Student: The target is a cysteine desulfurase from an unclassified Lactobacillus, possibly just one domain of it: MLKEVNTIKGDDKSYRVNKNIKRYSLTDVGFAKTKRGNFVMQRSLDPMDPYTAKKKLKIAIDGDLKLLDMSTTDASGLRAIDIFKNTGDKEAIEQYHFLINNLLDREILEIDE

The starting nanobody, numbered sequentially, is: QVQLQESGGGLVQAGGSLRLSCAASGRTDDLFVMGWFRQAPGKEREFVTAIDLYDGSTNYADSVKGRFTISRDNAKNTAYLQMNSLKPEDTAVYYCAGSTSLAAEGPSLYAYWGQGTQVTVSS

Tutor: All structures and binding outcomes here are computed estimates, and none has been measured.

Student: The binder's Tyr54, in CDR2, rests on target Thr34. What is the verdict on p.Tyr54Asn?

Tutor: Predicted to be beneficial, so it becomes the reference, the design to beat. Asn54 only grazes target Thr34 and Val40. A small polar side chain may fit this spot more easily than a ring.

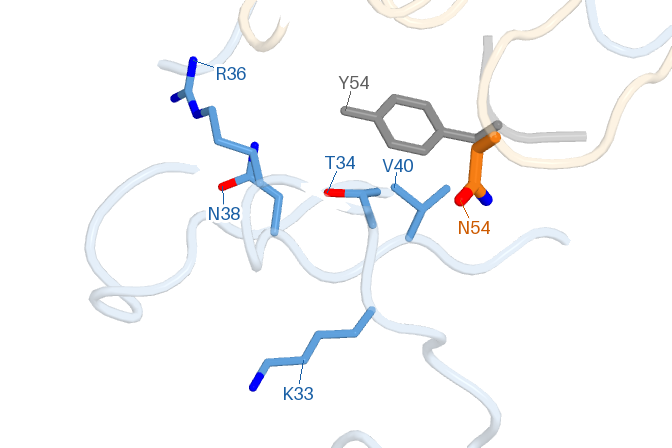
p.Tyr54Asn near target Thr34 and Val40, with the old side chain gray, the new one orange and target residues blue. Only one of the repeated predictions is pictured each time, with dashes for its possible hydrogen bonds; the discussion ignores those that don't recur across predictions.

Student: Binder Glu105, in CDR3, lies against target Arg79 and forms a salt bridge with it. Should I prioritize p.Glu105Met?

Tutor: Yes, predicted binding rises, and this is the new reference. Met105 contacts both Leu78 and Arg79 of the target, while binder Asn59 gains a hydrogen bond to target Ser76. Covering nonpolar surface probably outweighs the lost charge pair.

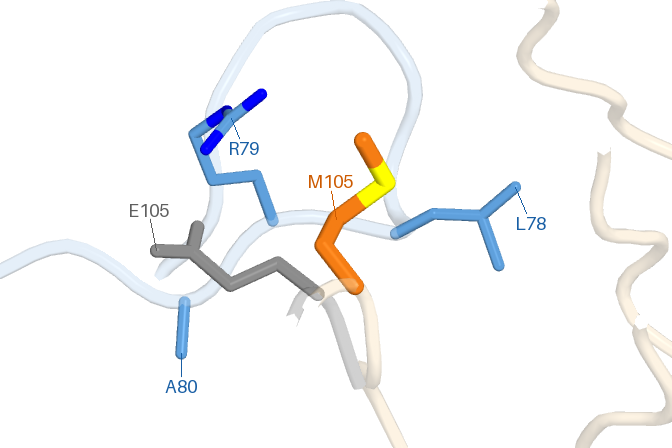
p.Glu105Met beside target Leu78 and Arg79.

Student: Binder Asp29, in CDR1, brushes target Arg36 and Asn38, and binder Ala104 makes a backbone hydrogen bond with target Leu78. Is p.Asp29His/p.Ala104Val predicted to bind less well than the reference?

Tutor: Yes, its predicted binding is much weaker. His29 leans on target Arg36 and Val104 adds a backbone bond to target Ala80, but binder Leu102 loses target Met70. Valine may shift CDR3, though either replacement could be responsible.

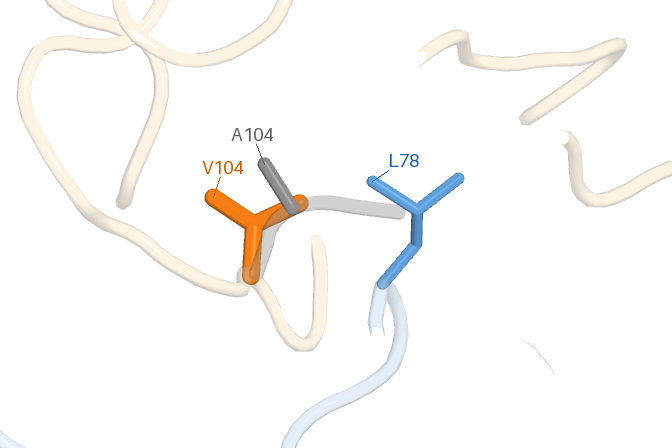
p.Ala104Val beside target Leu78.

Student: Binder Asn59, in CDR2, touches target Ser76 and Leu78, hydrogen-bonding to the serine. Does p.Asn59Val gain or lose predicted affinity?

Tutor: Neither; predicted affinity is about the same, and the reference stays. Val59 keeps both contacts without the hydrogen bond, which therefore seems dispensable. Binder Ala103 and Met105 also each lose a contact.

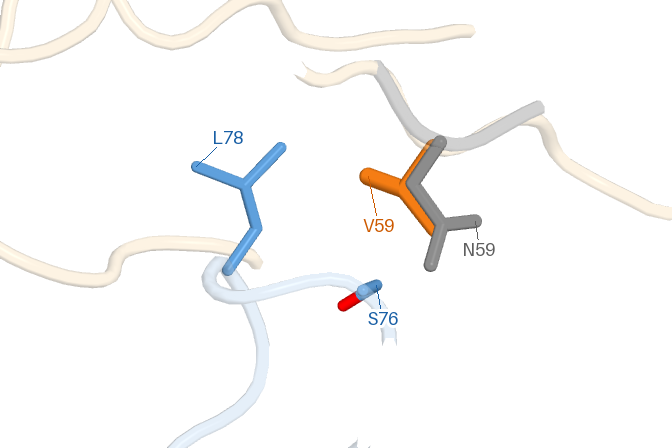
p.Asn59Val beside target Ser76 and Leu78.

Student: Binder Ala103, in CDR3, sits against target Leu78 and Ala80. Does p.Ala103Gln make the binder less effective?

Tutor: Yes, far less in the prediction, which finds no reliable binding arrangement. The space holding alanine's methyl group probably cannot take a long polar side chain.

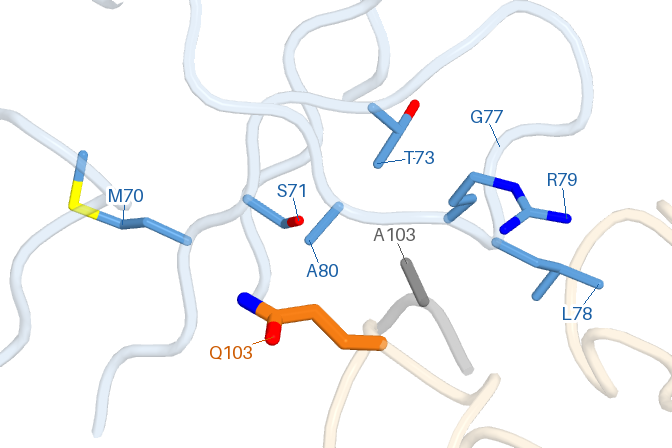
p.Ala103Gln near target Leu78 and Ala80.

Student: In the reference, binder Asn54 rests on target Thr34. What is the verdict on p.Asn54Met?

Tutor: Predicted to be strongly detrimental, with the binder's placement left uncertain. Both methionine and tyrosine trail asparagine, suggesting a preference for something compact and polar.

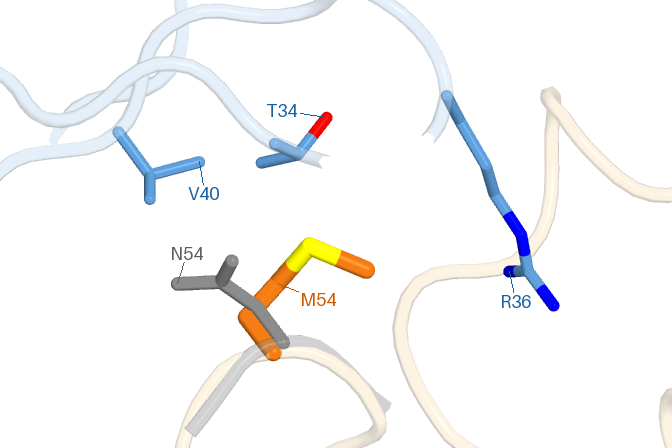
p.Asn54Met near target Thr34, Arg36 and Val40.

Student: Binder Ser57, in CDR2, skims target Ser76 and Leu78, the pair that binder Asn59 contacts. Should I prioritize p.Ser57Trp/p.Asn59Ile?

Tutor: No, predicted binding falls sharply, and no convincing complex emerges. Since valine is tolerated at 59, tryptophan's bulk is the likelier problem, but isoleucine is not tested alone.

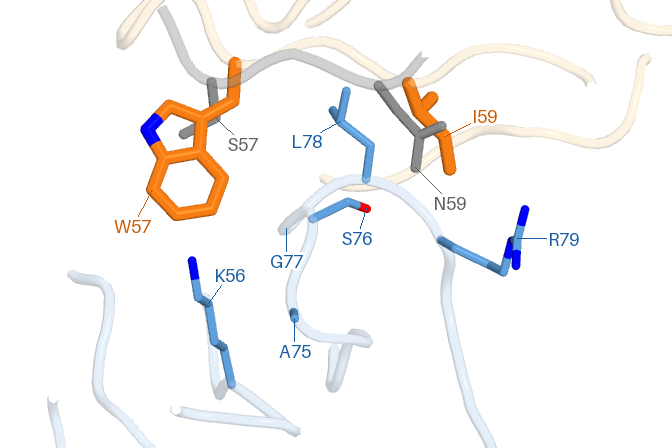
p.Ser57Trp/p.Asn59Ile near target Lys56, Ser76 and Leu78.

Student: Binder Ser57 still has only those light contacts, and Thr100, in CDR3, shares a backbone hydrogen bond with target Met1. Is p.Ser57Asp/p.Thr100Ile expected to bind less well?

Tutor: No, better binding is expected, and both replacements enter the reference. Asp57 forms salt bridges with target Lys56 and Lys58, and binder Asp55 now pairs with that Lys58 too. Ile100 lies against target Met1 without the backbone bond, and binder Leu102 loses its bond to target Lys58. Matching the lysines' charge plausibly helps, though this variant cannot divide the credit.

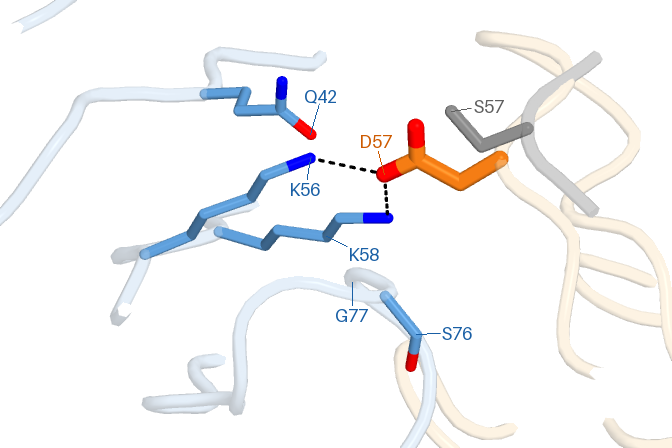
p.Ser57Asp near target Lys56, Lys58 and Ser76.

Student: Binder Asp29 now touches target Arg36 and makes a backbone hydrogen bond to target Asn38, while Ala50, in CDR2, hardly reaches target Leu78. Does p.Asp29Tyr/p.Ala50Ser gain or lose predicted affinity?

Tutor: It loses a great deal of predicted affinity and has no dependable docked position. Removing an acid near an arginine could hurt, as could adding a hydroxyl near a leucine.

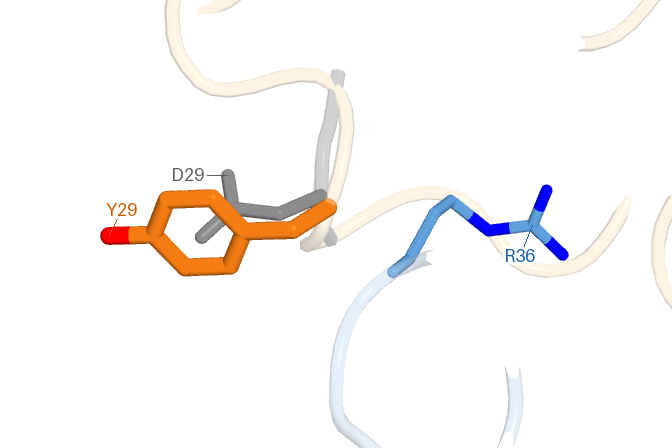
p.Asp29Tyr beside target Arg36.

Student: Binder Thr28, in CDR1, makes a backbone hydrogen bond to target Arg36, which Leu53, in CDR2, just brushes. Does p.Thr28Gly/p.Leu53Val make the binder less effective?

Tutor: No, it is predicted to be more effective and becomes the reference. Neither new residue holds a lasting target contact. Binder Asp29 trades its bond to target Asn38 for a salt bridge with target Lys35, although binder Arg27 approaches the like-charged target Arg36. Glycine may let CDR1 resettle, but valine could also contribute.

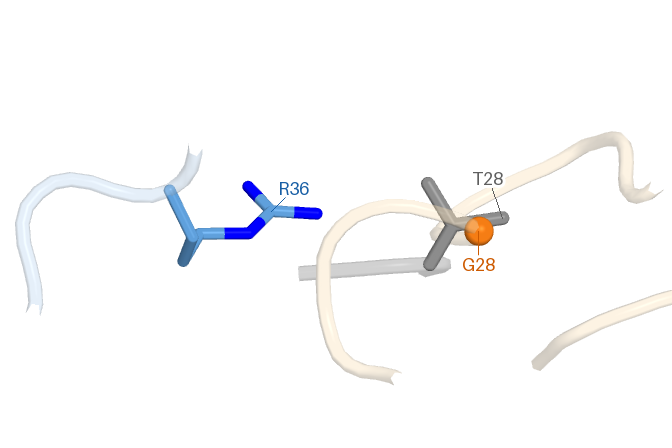
p.Thr28Gly near target Arg36.

Student: Binder Ala50 is at the fringe of target Leu78, and binder Asp55 pairs with target Lys58. What is the verdict on p.Ala50Ile/p.Asp55Leu?

Tutor: Highly detrimental, by prediction. Ile50 meets target Leu78 and Leu55 meets target Gln42, but both binder positions 55 and 57 lose their salt bridges to target Lys58. The new packing apparently cannot compensate, and crowding at 50 may add to the cost.

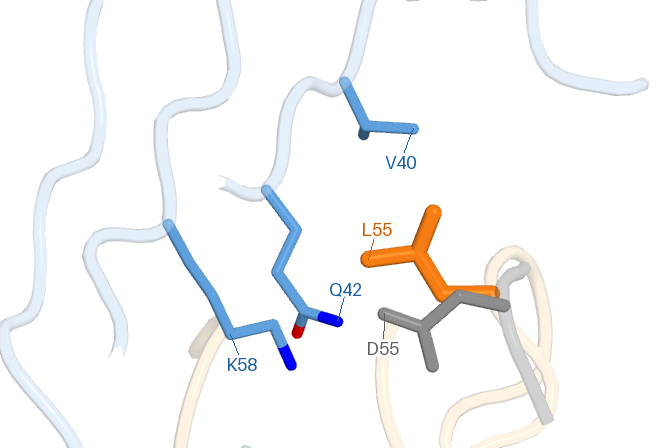
p.Asp55Leu near target Gln42 and Lys58.

Student: Binder Ile100 lies against target Met1. Should I prioritize p.Ile100Leu?

Tutor: There is no particular reason to; predicted binding is essentially unchanged, so isoleucine stays. Leu100 makes the same contact, suggesting that the exact branching matters little.

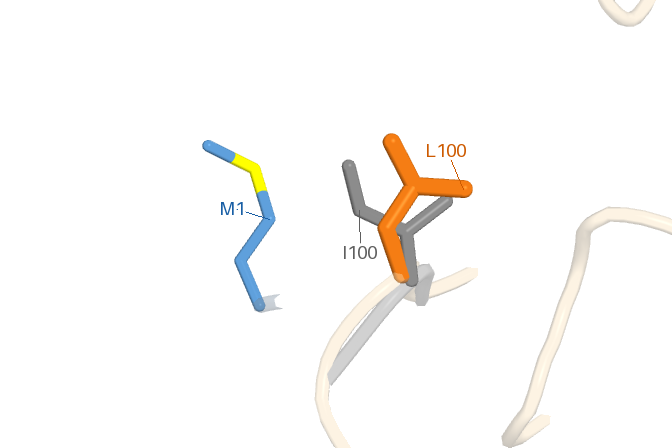
p.Ile100Leu beside target Met1.

Student: Binder Leu102, in CDR3, nestles among target Lys58, Ile59, Ala60, Asp69 and Met70, with a backbone bond to that aspartate. Binder Asp55 pairs with the same lysine. Is p.Asp55Thr/p.Leu102Ala predicted to bind less well?

Tutor: Yes, its predicted binding is far weaker, and the binder cannot be placed with confidence. Alanine would leave leucine's niche largely empty, while threonine removes a charge. Either could explain the drop.

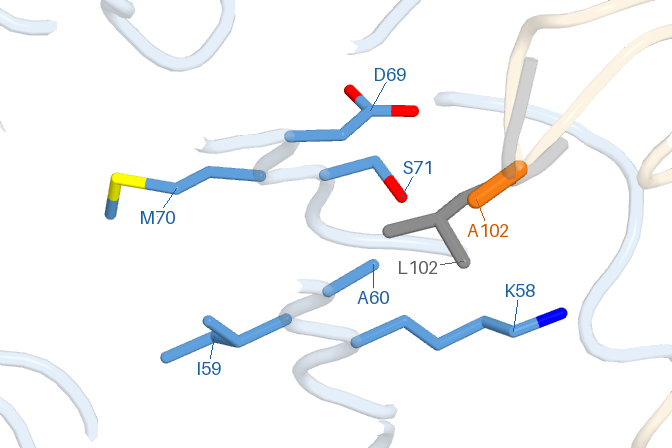
p.Leu102Ala among target Lys58, Ile59, Ala60, Asp69 and Met70.

Student: Binder Asp57 bridges target Lys56 and Lys58 and touches target Ser76 and Gly77. Does p.Asp57Ser gain or lose predicted affinity?

Tutor: It loses predicted affinity. Ser57 merely skims target Ser76 and Leu78, and binder Asp55 loses its salt bridge too, although binder Leu102 regains its backbone bond to target Lys58. This reversal isolates Asp57 as a contributor, probably through its charge.

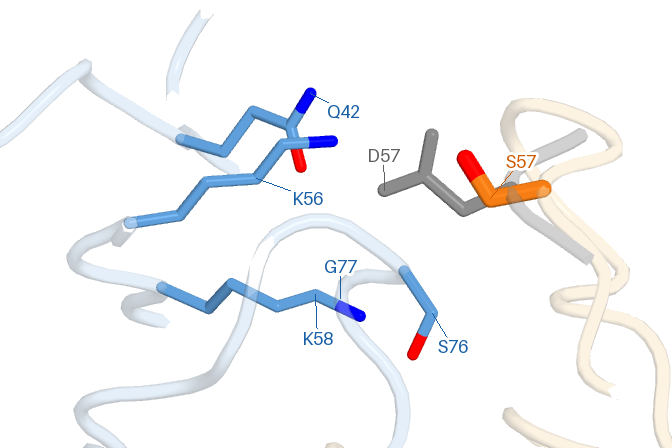
p.Asp57Ser near target Lys56, Lys58 and Ser76.

Student: Binder Asp30, in CDR1, forms a salt bridge with target Arg36, and binder Met105 covers target Leu78 and Arg79. Does p.Asp30Arg/p.Met105Asp make the binder less effective?

Tutor: Yes, much less, as modelled. Arg30 finds no stable partner, and binder Asp29 loses target Lys35. Asp105 pairs with target Arg79 but gives up the leucine, as glutamate did. Charge repulsion in CDR1 and lost packing in CDR3 may both count.

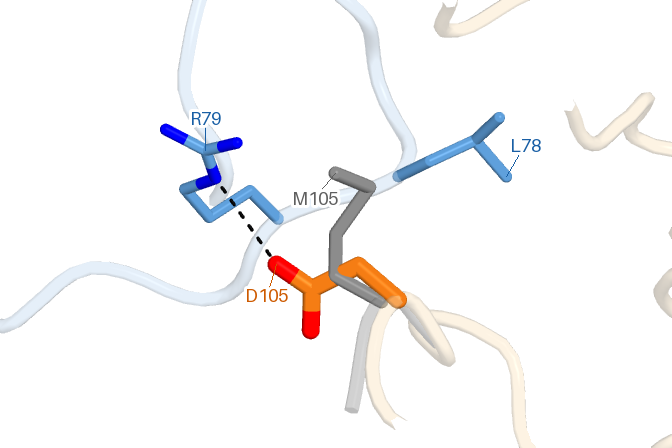
p.Met105Asp beside target Leu78 and Arg79.

Student: Binder Phe32, in CDR1, contacts target Leu2, Val40 and Ala60, and binder Ala104 has its backbone bond to target Leu78. What is the verdict on p.Phe32Trp/p.Ala104Met?

Tutor: Severely detrimental in the prediction, with no trustworthy bound structure. Both replacements add bulk, so crowding at either site is plausible.

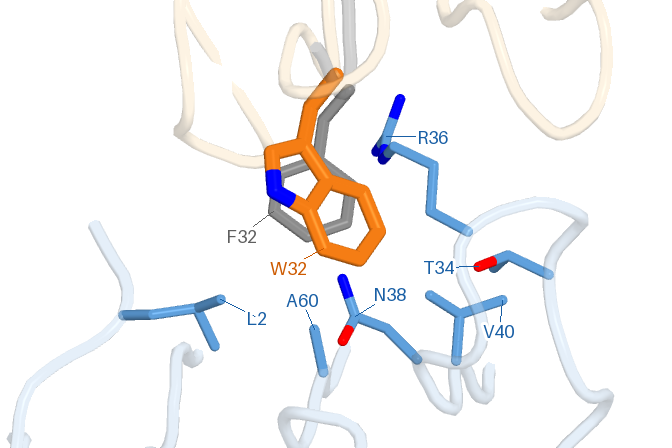
p.Phe32Trp near target Leu2, Val40 and Ala60.

Student: Binder Asp29 touches target Lys35 and Arg36, pairing with the lysine, while binder Asp30 pairs with the arginine. Should I prioritize p.Asp29Tyr/p.Asp30Glu?

Tutor: No, predicted binding falls. Tyr29 rests on target Arg36 and makes a backbone bond to it, but Glu30 scarcely reaches it. Losing both salt bridges is the likely cost, even though glutamate keeps the charge.

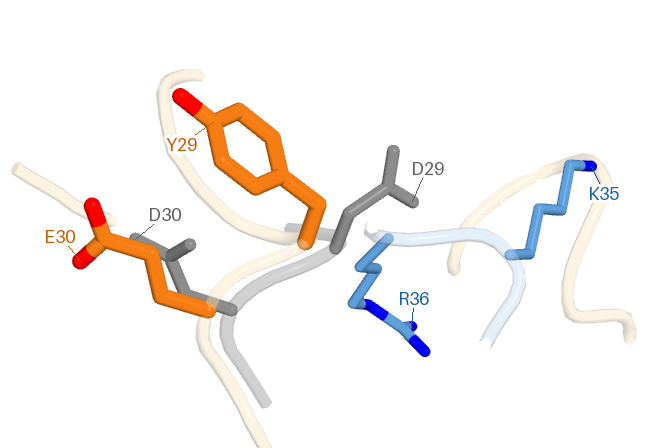
p.Asp29Tyr/p.Asp30Glu near target Lys35 and Arg36.

Student: Binder Ala104 bonds to the backbone of target Leu78, and binder Met105 lies across that leucine and target Arg79. Is p.Ala104Trp/p.Met105Ile expected to bind less well?

Tutor: Yes, it is predicted to bind much more weakly, and the arrangement of the complex is unresolved. Every variant enlarging position 104 fares badly, hinting at limited room, but each carries a second replacement.

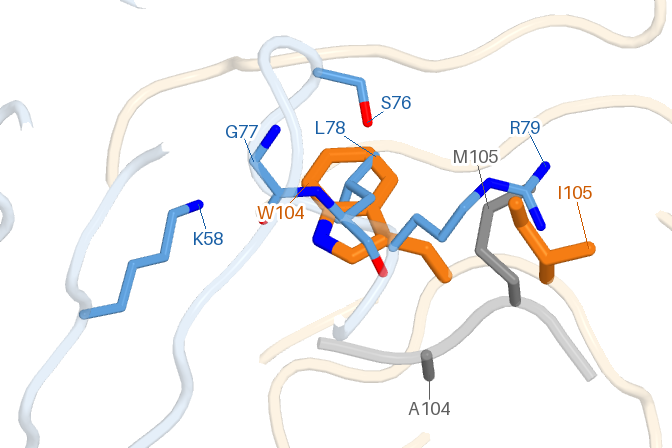
p.Ala104Trp/p.Met105Ile overlaid on the reference's pose, near target Leu78 and Arg79.

Student: Which design is best overall?

Tutor: The one carrying p.Thr28Gly/p.Leu53Val/p.Tyr54Asn/p.Ser57Asp/p.Thr100Ile/p.Glu105Met. It has a confidently modelled interface and is predicted to bind far better than the start: QVQLQESGGGLVQAGGSLRLSCAASGRGDDLFVMGWFRQAPGKEREFVTAIDVNDGDTNYADSVKGRFTISRDNAKNTAYLQMNSLKPEDTAVYYCAGSISLAAMGPSLYAYWGQGTQVTVSS

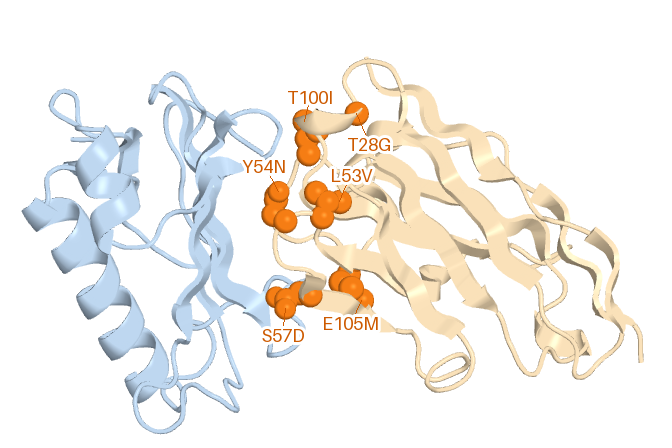
The final complex, with the target pale blue, the binder pale orange and side chains that differ from the start as orange spheres.

Student: What does this target want from a binder?

Tutor: The predictions favor a snug, nonpolar CDR3. Binder Leu102 fills the niche around target Ile59, Ala60 and Met70, small alanines at 103 and 104 fit against target Leu78, and Met105 covers target Leu78 and Arg79. Isoleucine or leucine serves at binder position 100, and Phe32 supplies further nonpolar packing from CDR1.

They also favor aspartates facing the target's positive charges: binder positions 52, 55 and 57 toward Lys58, with 57 also reaching Lys56, and binder positions 29 and 30 toward Lys35 and Arg36. The evidence is cleanest for Asp57. Binder position 54 does best with asparagine, position 59 accepts asparagine or valine, and Gly28 and Val53 are supported only as a pair.

The predictions argue against glutamine at binder position 103, tyrosine or methionine at 54, and an acid at 105, despite the salt bridge on offer. Less certainly, because the replacements come in pairs, they discourage enlarging 32, 57 or 104, shrinking 102, and removing the acids at 29, 30 or 55.